Q: The target is a UspA domain-containing protein: MTRHLLVPVDGSPLSKRALEFAFEEFDAVAIVAFHVLDPTDPGYSSPTDVTVKTEPPRGSDEWHERATEEEERIFDDARELASDYGGEFEAETAVGAPAREIVDYADENEIDHIVMGSHGRTGTTRLLLGSVAEMVVRRSPVSVTVVRD

The starting design is a 64-residue minibinder: EFNLKLGEPIIVETKRGEIILSFEDDDGEKRYIVHLLNKKGLDIVSVFKDKEEAWEFFLKLVKR

Computed backbone of the complex, before any changes:
């Protein structure tokens, strides 16, 4: 059925549940844990610049340093989770709009199925699906599983 | 071969939860949906473009 899974990860609880579901329910040959660095995401802005009252420039050295630290934490958490299942994954990162990068990666690689959470790390509980998940489901070249709560 | 009709889902209750296979036609774009409502509160929605892939996935979930 499936050979290669793409599992977007961003450190959110639902992204971790998606990775767990992938290990539990798919007989995957390979899993790619995929993180998208979104340069428009204010969550990478430094909180130490509160005295300036302006947002740090997106794409700045400070932004990249924070993004790299978050990426490392996200993949470290994912590796710990994978070890609980005796599983492995390949870590991949892209820069850009999350939904677009997820769809493009699946289209350009040998991905058979996307397994993702319904909300990212800034998600809301009022939507059935977050905007990223909804766009991926609509645009994906392959089958998509969305984990909701 | 099975015939899945709009508005007539196939529903199977299992020890892990309710598993639903359904069909949608969104402006000519046909989608086959496998929905698992896990008793632990986990809600899974799998969307397939291929009927046979959806059927195989549905059966796999039912058998586990």

How does it sit?

A: The structures and the effect of every mutation are inferred from computation, not measured. The binder's fourth strand pairs with the target's last, backbone to backbone, at target V144, V146 and R148. The binder's helix lies against target M1, E25 and F26.

Q: Does the variant with binder mutations D27->Y and V45->I help or harm binding?

A: It is predicted to help, and becomes the working design. On the pairing strand, I45 keeps valine's backbone hydrogen bond to target V146 and its packing against R148. Binder loop position 27 makes no lasting contact either way, while binder K60 gains a hydrogen bond to the target's E25 backbone. Neither mutation can be credited alone.

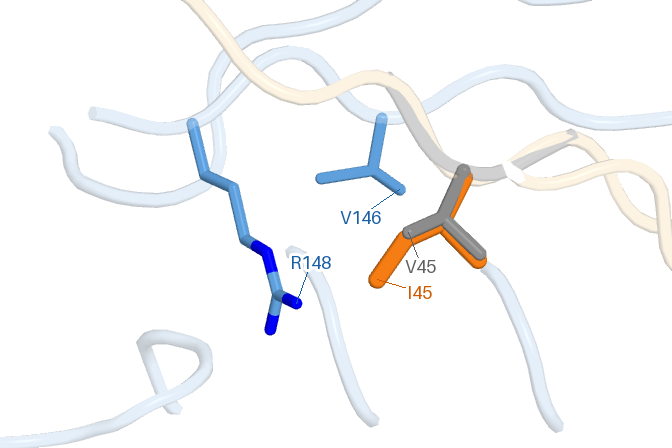
Binder V45->I beside target V146 and R148, with the old side chain gray, the new one orange and target residues blue. These views use one predicted model apiece and draw its polar contacts as dashes; the text goes by what most predictions agree on, which may be fewer bonds.

Q: Would R31->K, K60->R and L61->I hurt the binder's grip?

A: Yes, they are expected to weaken it. In the helix, I61 packs closer to target E25, but R60 trades the bond to that residue's backbone for a place near target R3, where like charges may repel. Position 31 loses a faint touch on target V137.

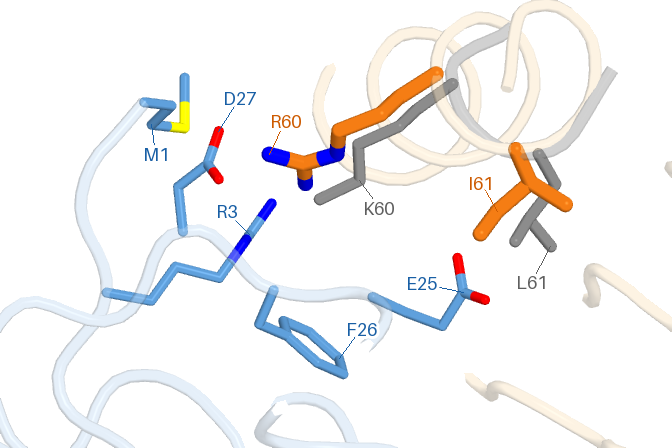
Binder K60->R and L61->I with target R3, E25 and their neighbors.

Q: Does the variant with H35->R and K40->D bind more tightly than the working design?

A: Yes, in the prediction, so both are kept. The contacts don't explain it: loop position 40 stays clear of the target, and R35, on the third strand, approaches the similarly charged target R148.

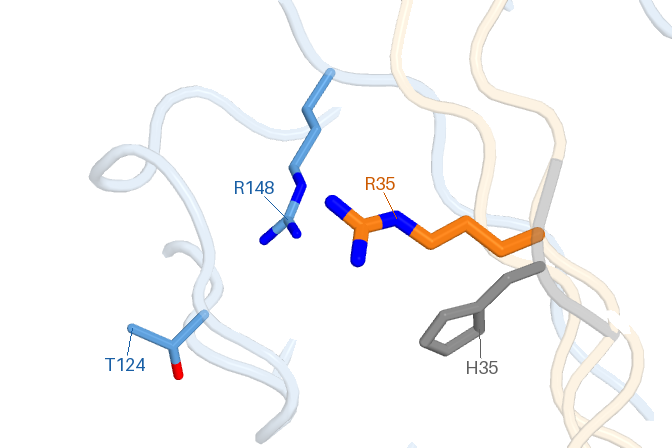
Binder H35->R with target T124 and R148.

Q: Would I45->R make a stronger or a weaker candidate?

A: Weaker, as modelled. The backbone bond to target V146 survives, but the packing against target R148 goes. A flexible, positive side chain probably suits that arginine less than a compact hydrophobic one does.

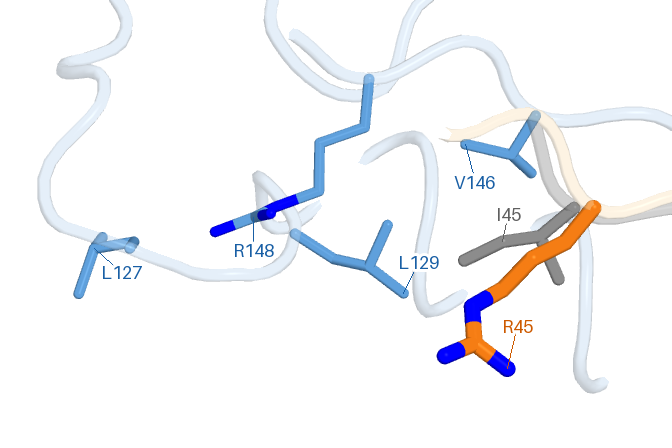
Binder I45->R among target L127, L129, V146 and R148.

Q: Tell me plainly whether K60->H helps or harms.

A: Neither, really, by the prediction, so lysine stays. Histidine keeps the bond to the target's E25 backbone and swaps a salt bridge with target D27 for a hydrogen bond to the E25 side chain, apparently an even trade.

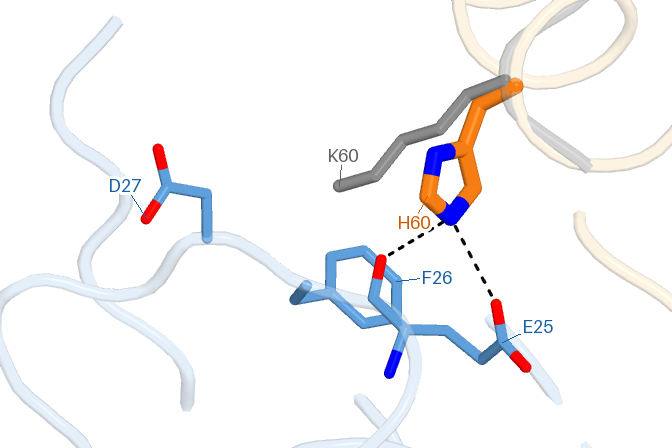
Binder K60->H beside target E25, F26 and D27.

Q: Would I33->M, L42->I and R64->V hurt the grip?

A: Yes, predicted binding falls sharply. On the pairing strand, L42 rests against target R17 and V147, whereas I42 only grazes R17 and leaves V147, perhaps because it branches nearer the backbone. Position 64 loses its light contacts, binder L61 comes off target E25, and position 33 has no stable contact either way. The blame may be shared.

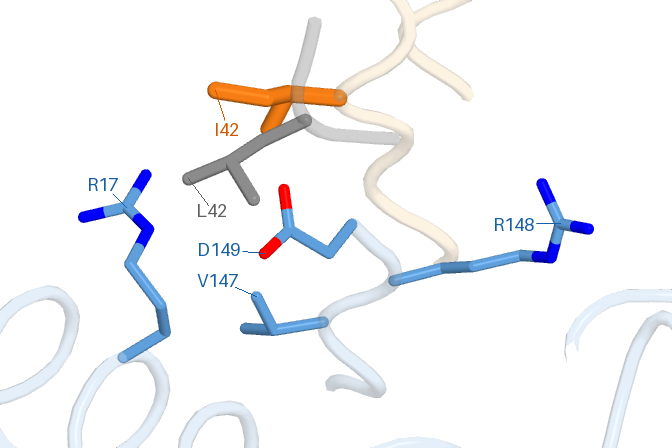
Binder L42->I with target R17, V147, R148 and D149.

Q: Does combining E18->R, K30->E and K60->H give tighter binding?

A: Yes, computed binding is tighter, and all three carry forward. H60 gives up the salt bridge to target D27 but bonds to and packs against target E25. Strand positions 18 and 30 don't engage the target. Since histidine alone made no difference, those charge reversals probably contribute, though the contacts don't show how.

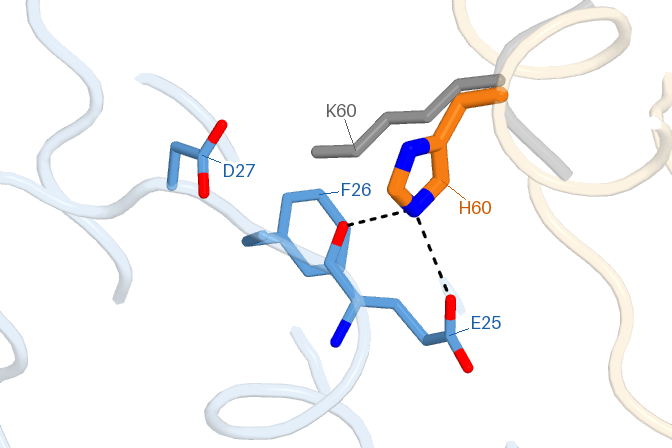
Binder K60->H with target E25, F26 and D27.

Q: Is the variant with I33->L, G41->A and L42->E a stronger or a weaker candidate?

A: Weaker, the prediction suggests. E42 forms a salt bridge with target R17 but gives up leucine's packing on V147 and D149, so a charge pair may not replace hydrophobic contact here. Positions 33 and 41 also lose glancing contacts with target L127 and R148, respectively.

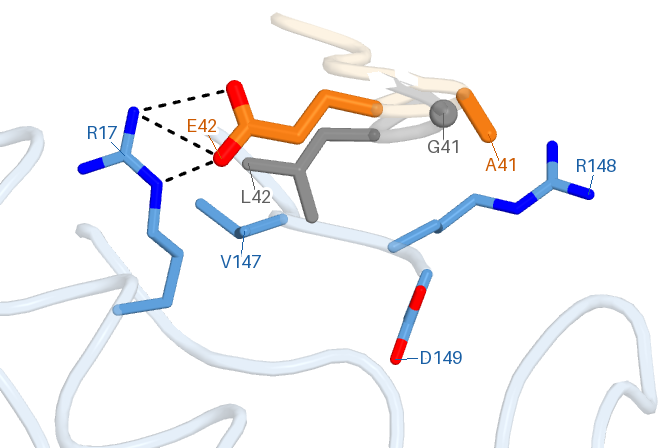
Binder L42->E and G41->A near target R17, V147, R148 and D149.

Q: Do R35->S, D43->A, L61->A and R64->E help or harm?

A: They harm predicted binding badly. A43 still pairs through its backbone but loses the packing and salt bridge with target R148. A61 no longer reaches target E25, and E64 puts a negative charge beside that glutamate, where arginine made a salt bridge. Removing R35's positive charge from beside target R148 evidently doesn't compensate.

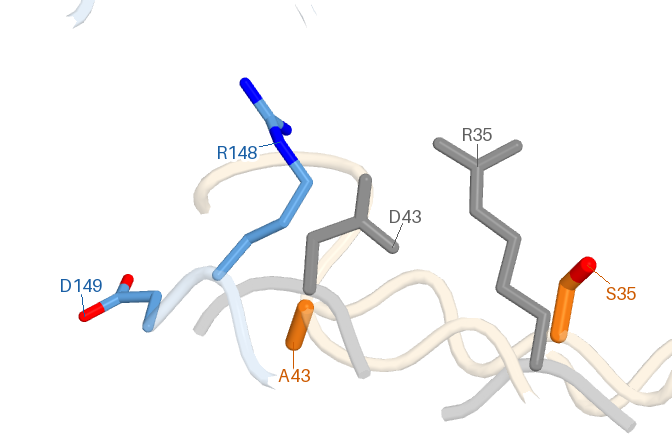
Binder D43->A and R35->S with target R148 and D149.

Q: Would I44->W with K49->I loosen the grip?

A: Yes, a great deal, as modelled. W44 still lies on target F21 and V147, but its bulk may disturb the strand, since binder L42 leaves target R17 and binder D43 stops packing on target R148. In the following loop, I49 replaces lysine's bond to the target's S140 backbone with contacts along P141 to S143. Either mutation could be responsible.

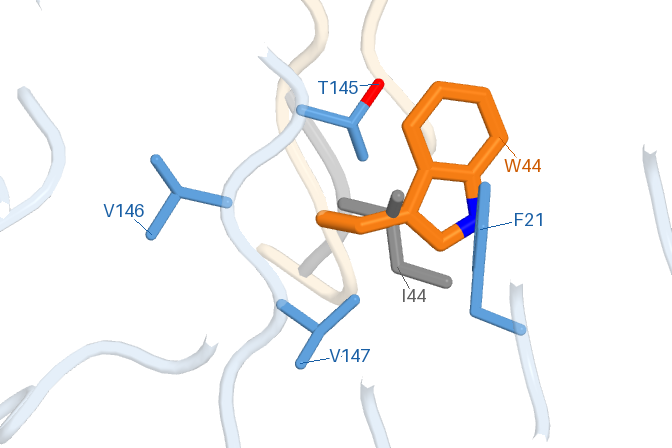
Binder I44->W with target F21 and T145 to V147.

Q: Does the I45->S variant bind more tightly than the working design?

A: No, it is predicted to bind more weakly. The backbone bond to target V146 remains, while binder E53 loses its hydrogen bond to target S143. As with arginine, the cost may lie in removing a branched hydrophobic residue that favors a strand.

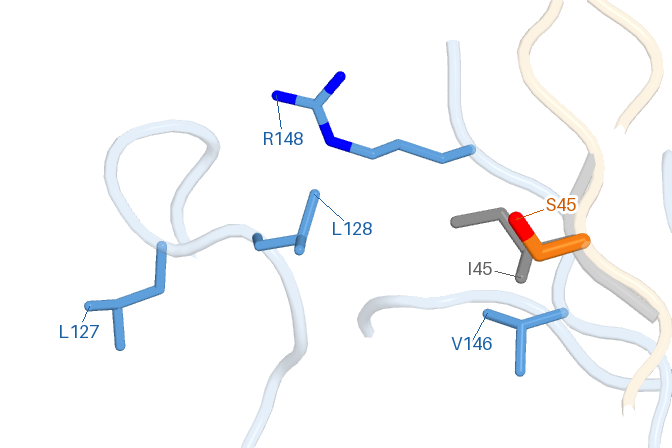
Binder I45->S among target L127, L128, V146 and R148.

Q: Would E56->R be stronger or weaker?

A: Neither; it seems equivalent in the prediction and isn't kept. This helix position has no firm target contact with either charge.

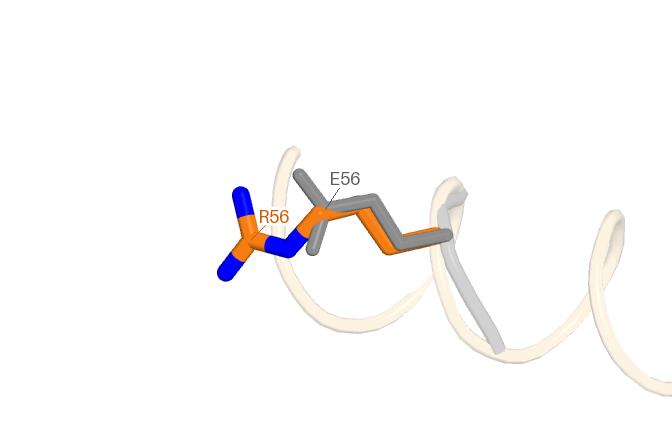
Binder E56->R, with no target residue near enough to draw.

Q: Does D26->L help or harm?

A: It helps computed binding and joins the working design. L26, on the second strand, only brushes target V137, but its neighbor Y27 now settles against E134, V137 and R138 on a target helix. The benefit seems largely indirect, through the placement of that aromatic ring.

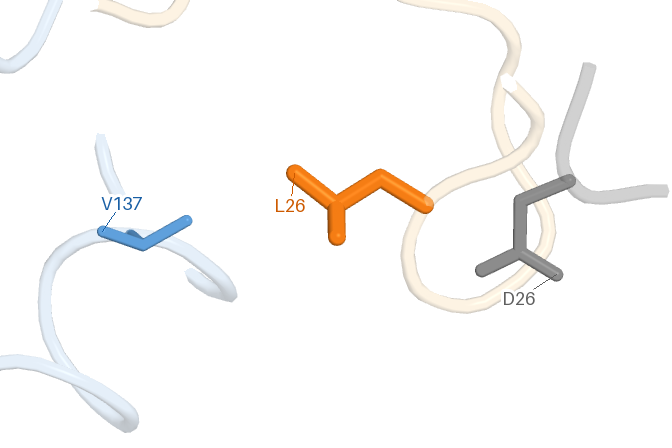
Binder D26->L near target V137, with the old binder laid onto the new pose.

Q: Would E1->S, P9->K, Y32->W and L36->F hurt the grip?

A: No, they are expected to improve it, and all are kept. On the third strand, F36 reaches target F21, which leucine did not. That aromatic contact is a plausible cause, since the other three positions stay off the target, but no variant isolates it.

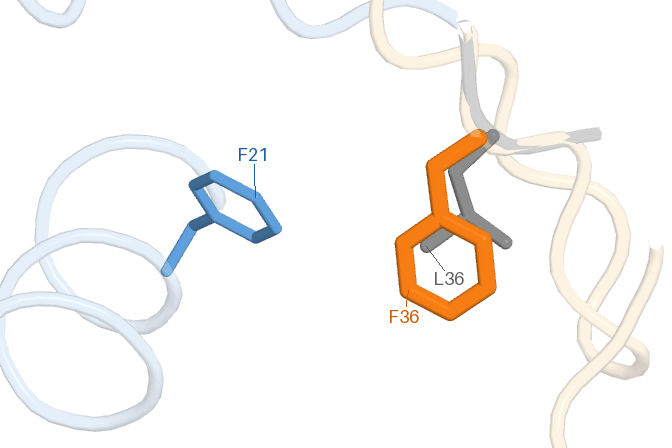
Binder L36->F beside target F21.

Q: Does D43->L tighten binding?

A: No, predicted binding is essentially unchanged, and aspartate stays. Leucine loses the packing on target R148 but preserves the backbone bond, which may be what matters most here.

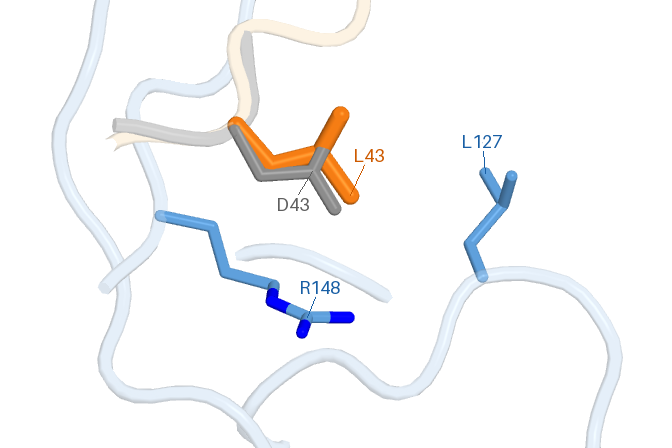
Binder D43->L with target L127 and R148.

Q: Would L26->F, G41->V and I44->V make a stronger or a weaker candidate?

A: Far weaker, by the prediction. Binder F26 gains packing on target L128, L129 and V137, but the shorter V44 loses target V147, and V41 only skims target D149. Binder R16, Y27 and F36 also lose their respective contacts with target E25, V137 and F21. The scattered losses seem to outweigh the local gain.

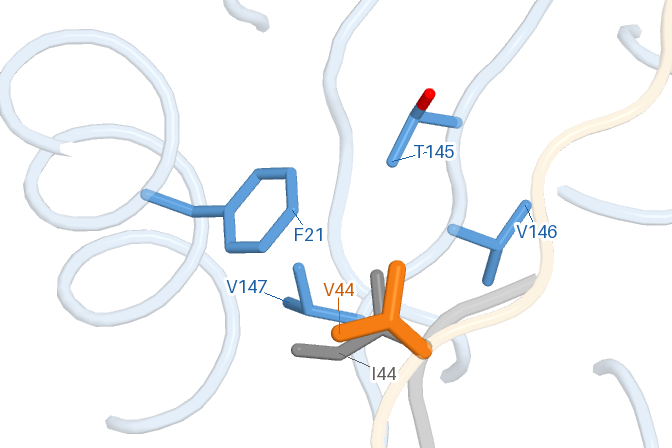
Binder I44->V with target F21 and T145 to V147.

Q: Tell me whether R64->H helps or harms.

A: Neither, as computed, so arginine remains. Histidine drops the bond to the target's E24 backbone and the salt bridge with E25, suggesting that these contacts at the binder's tail are dispensable.

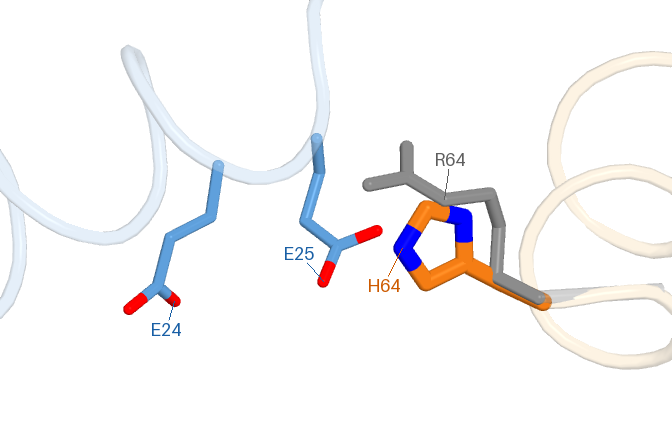
Binder R64->H near target E24 and E25.

Q: Would R16->K, L26->D, Y27->D and H60->K hurt the grip?

A: Yes, modelled binding is much weaker. Binder position 27 loses all its packing on the target helix, and D26 merely grazes target R138. Loop residue K16 fails to keep the salt bridge with target E25, while K60 exchanges hydrogen bonds to E25 for a salt bridge with target D27. Losing the tyrosine probably matters, though its share can't be separated.

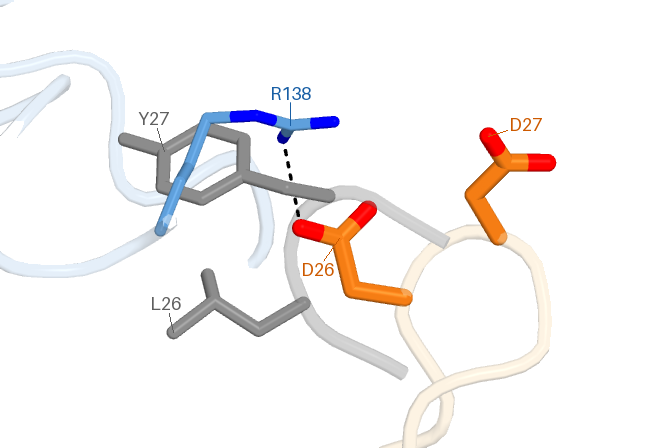
Binder Y27->D and L26->D near target R138, with the old binder laid onto the new pose.

Q: Which design comes out best overall?

A: The working design that took on E1->S, P9->K, Y32->W and L36->F: SFNLKLGEKIIVETKRGRIILSFEDLYGEERWIVRFLNKDGLDIISVFKDKEEAWEFFLHLVKR

It also carries E18->R, D26->L, D27->Y, K30->E, H35->R, K40->D, V45->I and K60->H. It is predicted to bind far better than the start, with a confidently modelled interface.

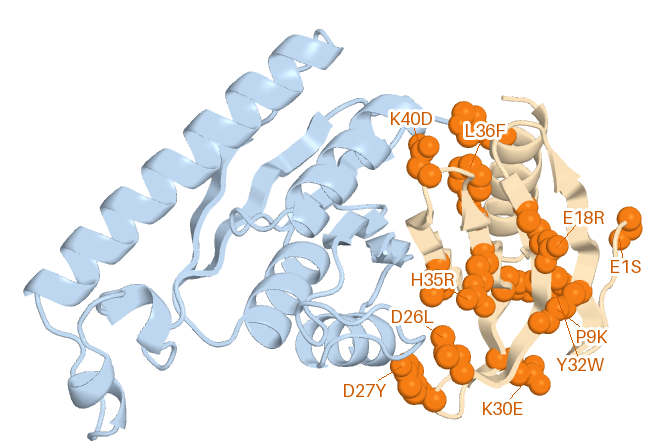
The final complex, with the target pale blue, the binder pale orange and side chains that differ from the start as orange spheres.

Q: What does this target want from a binder?

A: The predictions favor a strand that pairs with the target's through binder positions 43, 45 and 47. They prefer leucine at 42 against target R17 and V147, isoleucine at 44 against target F21 and V147, and a branched hydrophobic residue at 45, while 43 accepts aspartate or leucine.

Around that strand, the better designs place aromatic rings: binder Y27, with leucine beside it, on the target helix around V137, and binder F36 on target F21. Binder R16, H60 and R64 offer positive charge or hydrogen bonds to target E25, with L61 packed alongside, though 64 tolerates histidine.

The predictions argue against arginine or serine at binder position 45. Less certainly, because these mutations came in groups, they also disfavor replacing L42, resizing I44, and putting like charges next to target R3 or E25.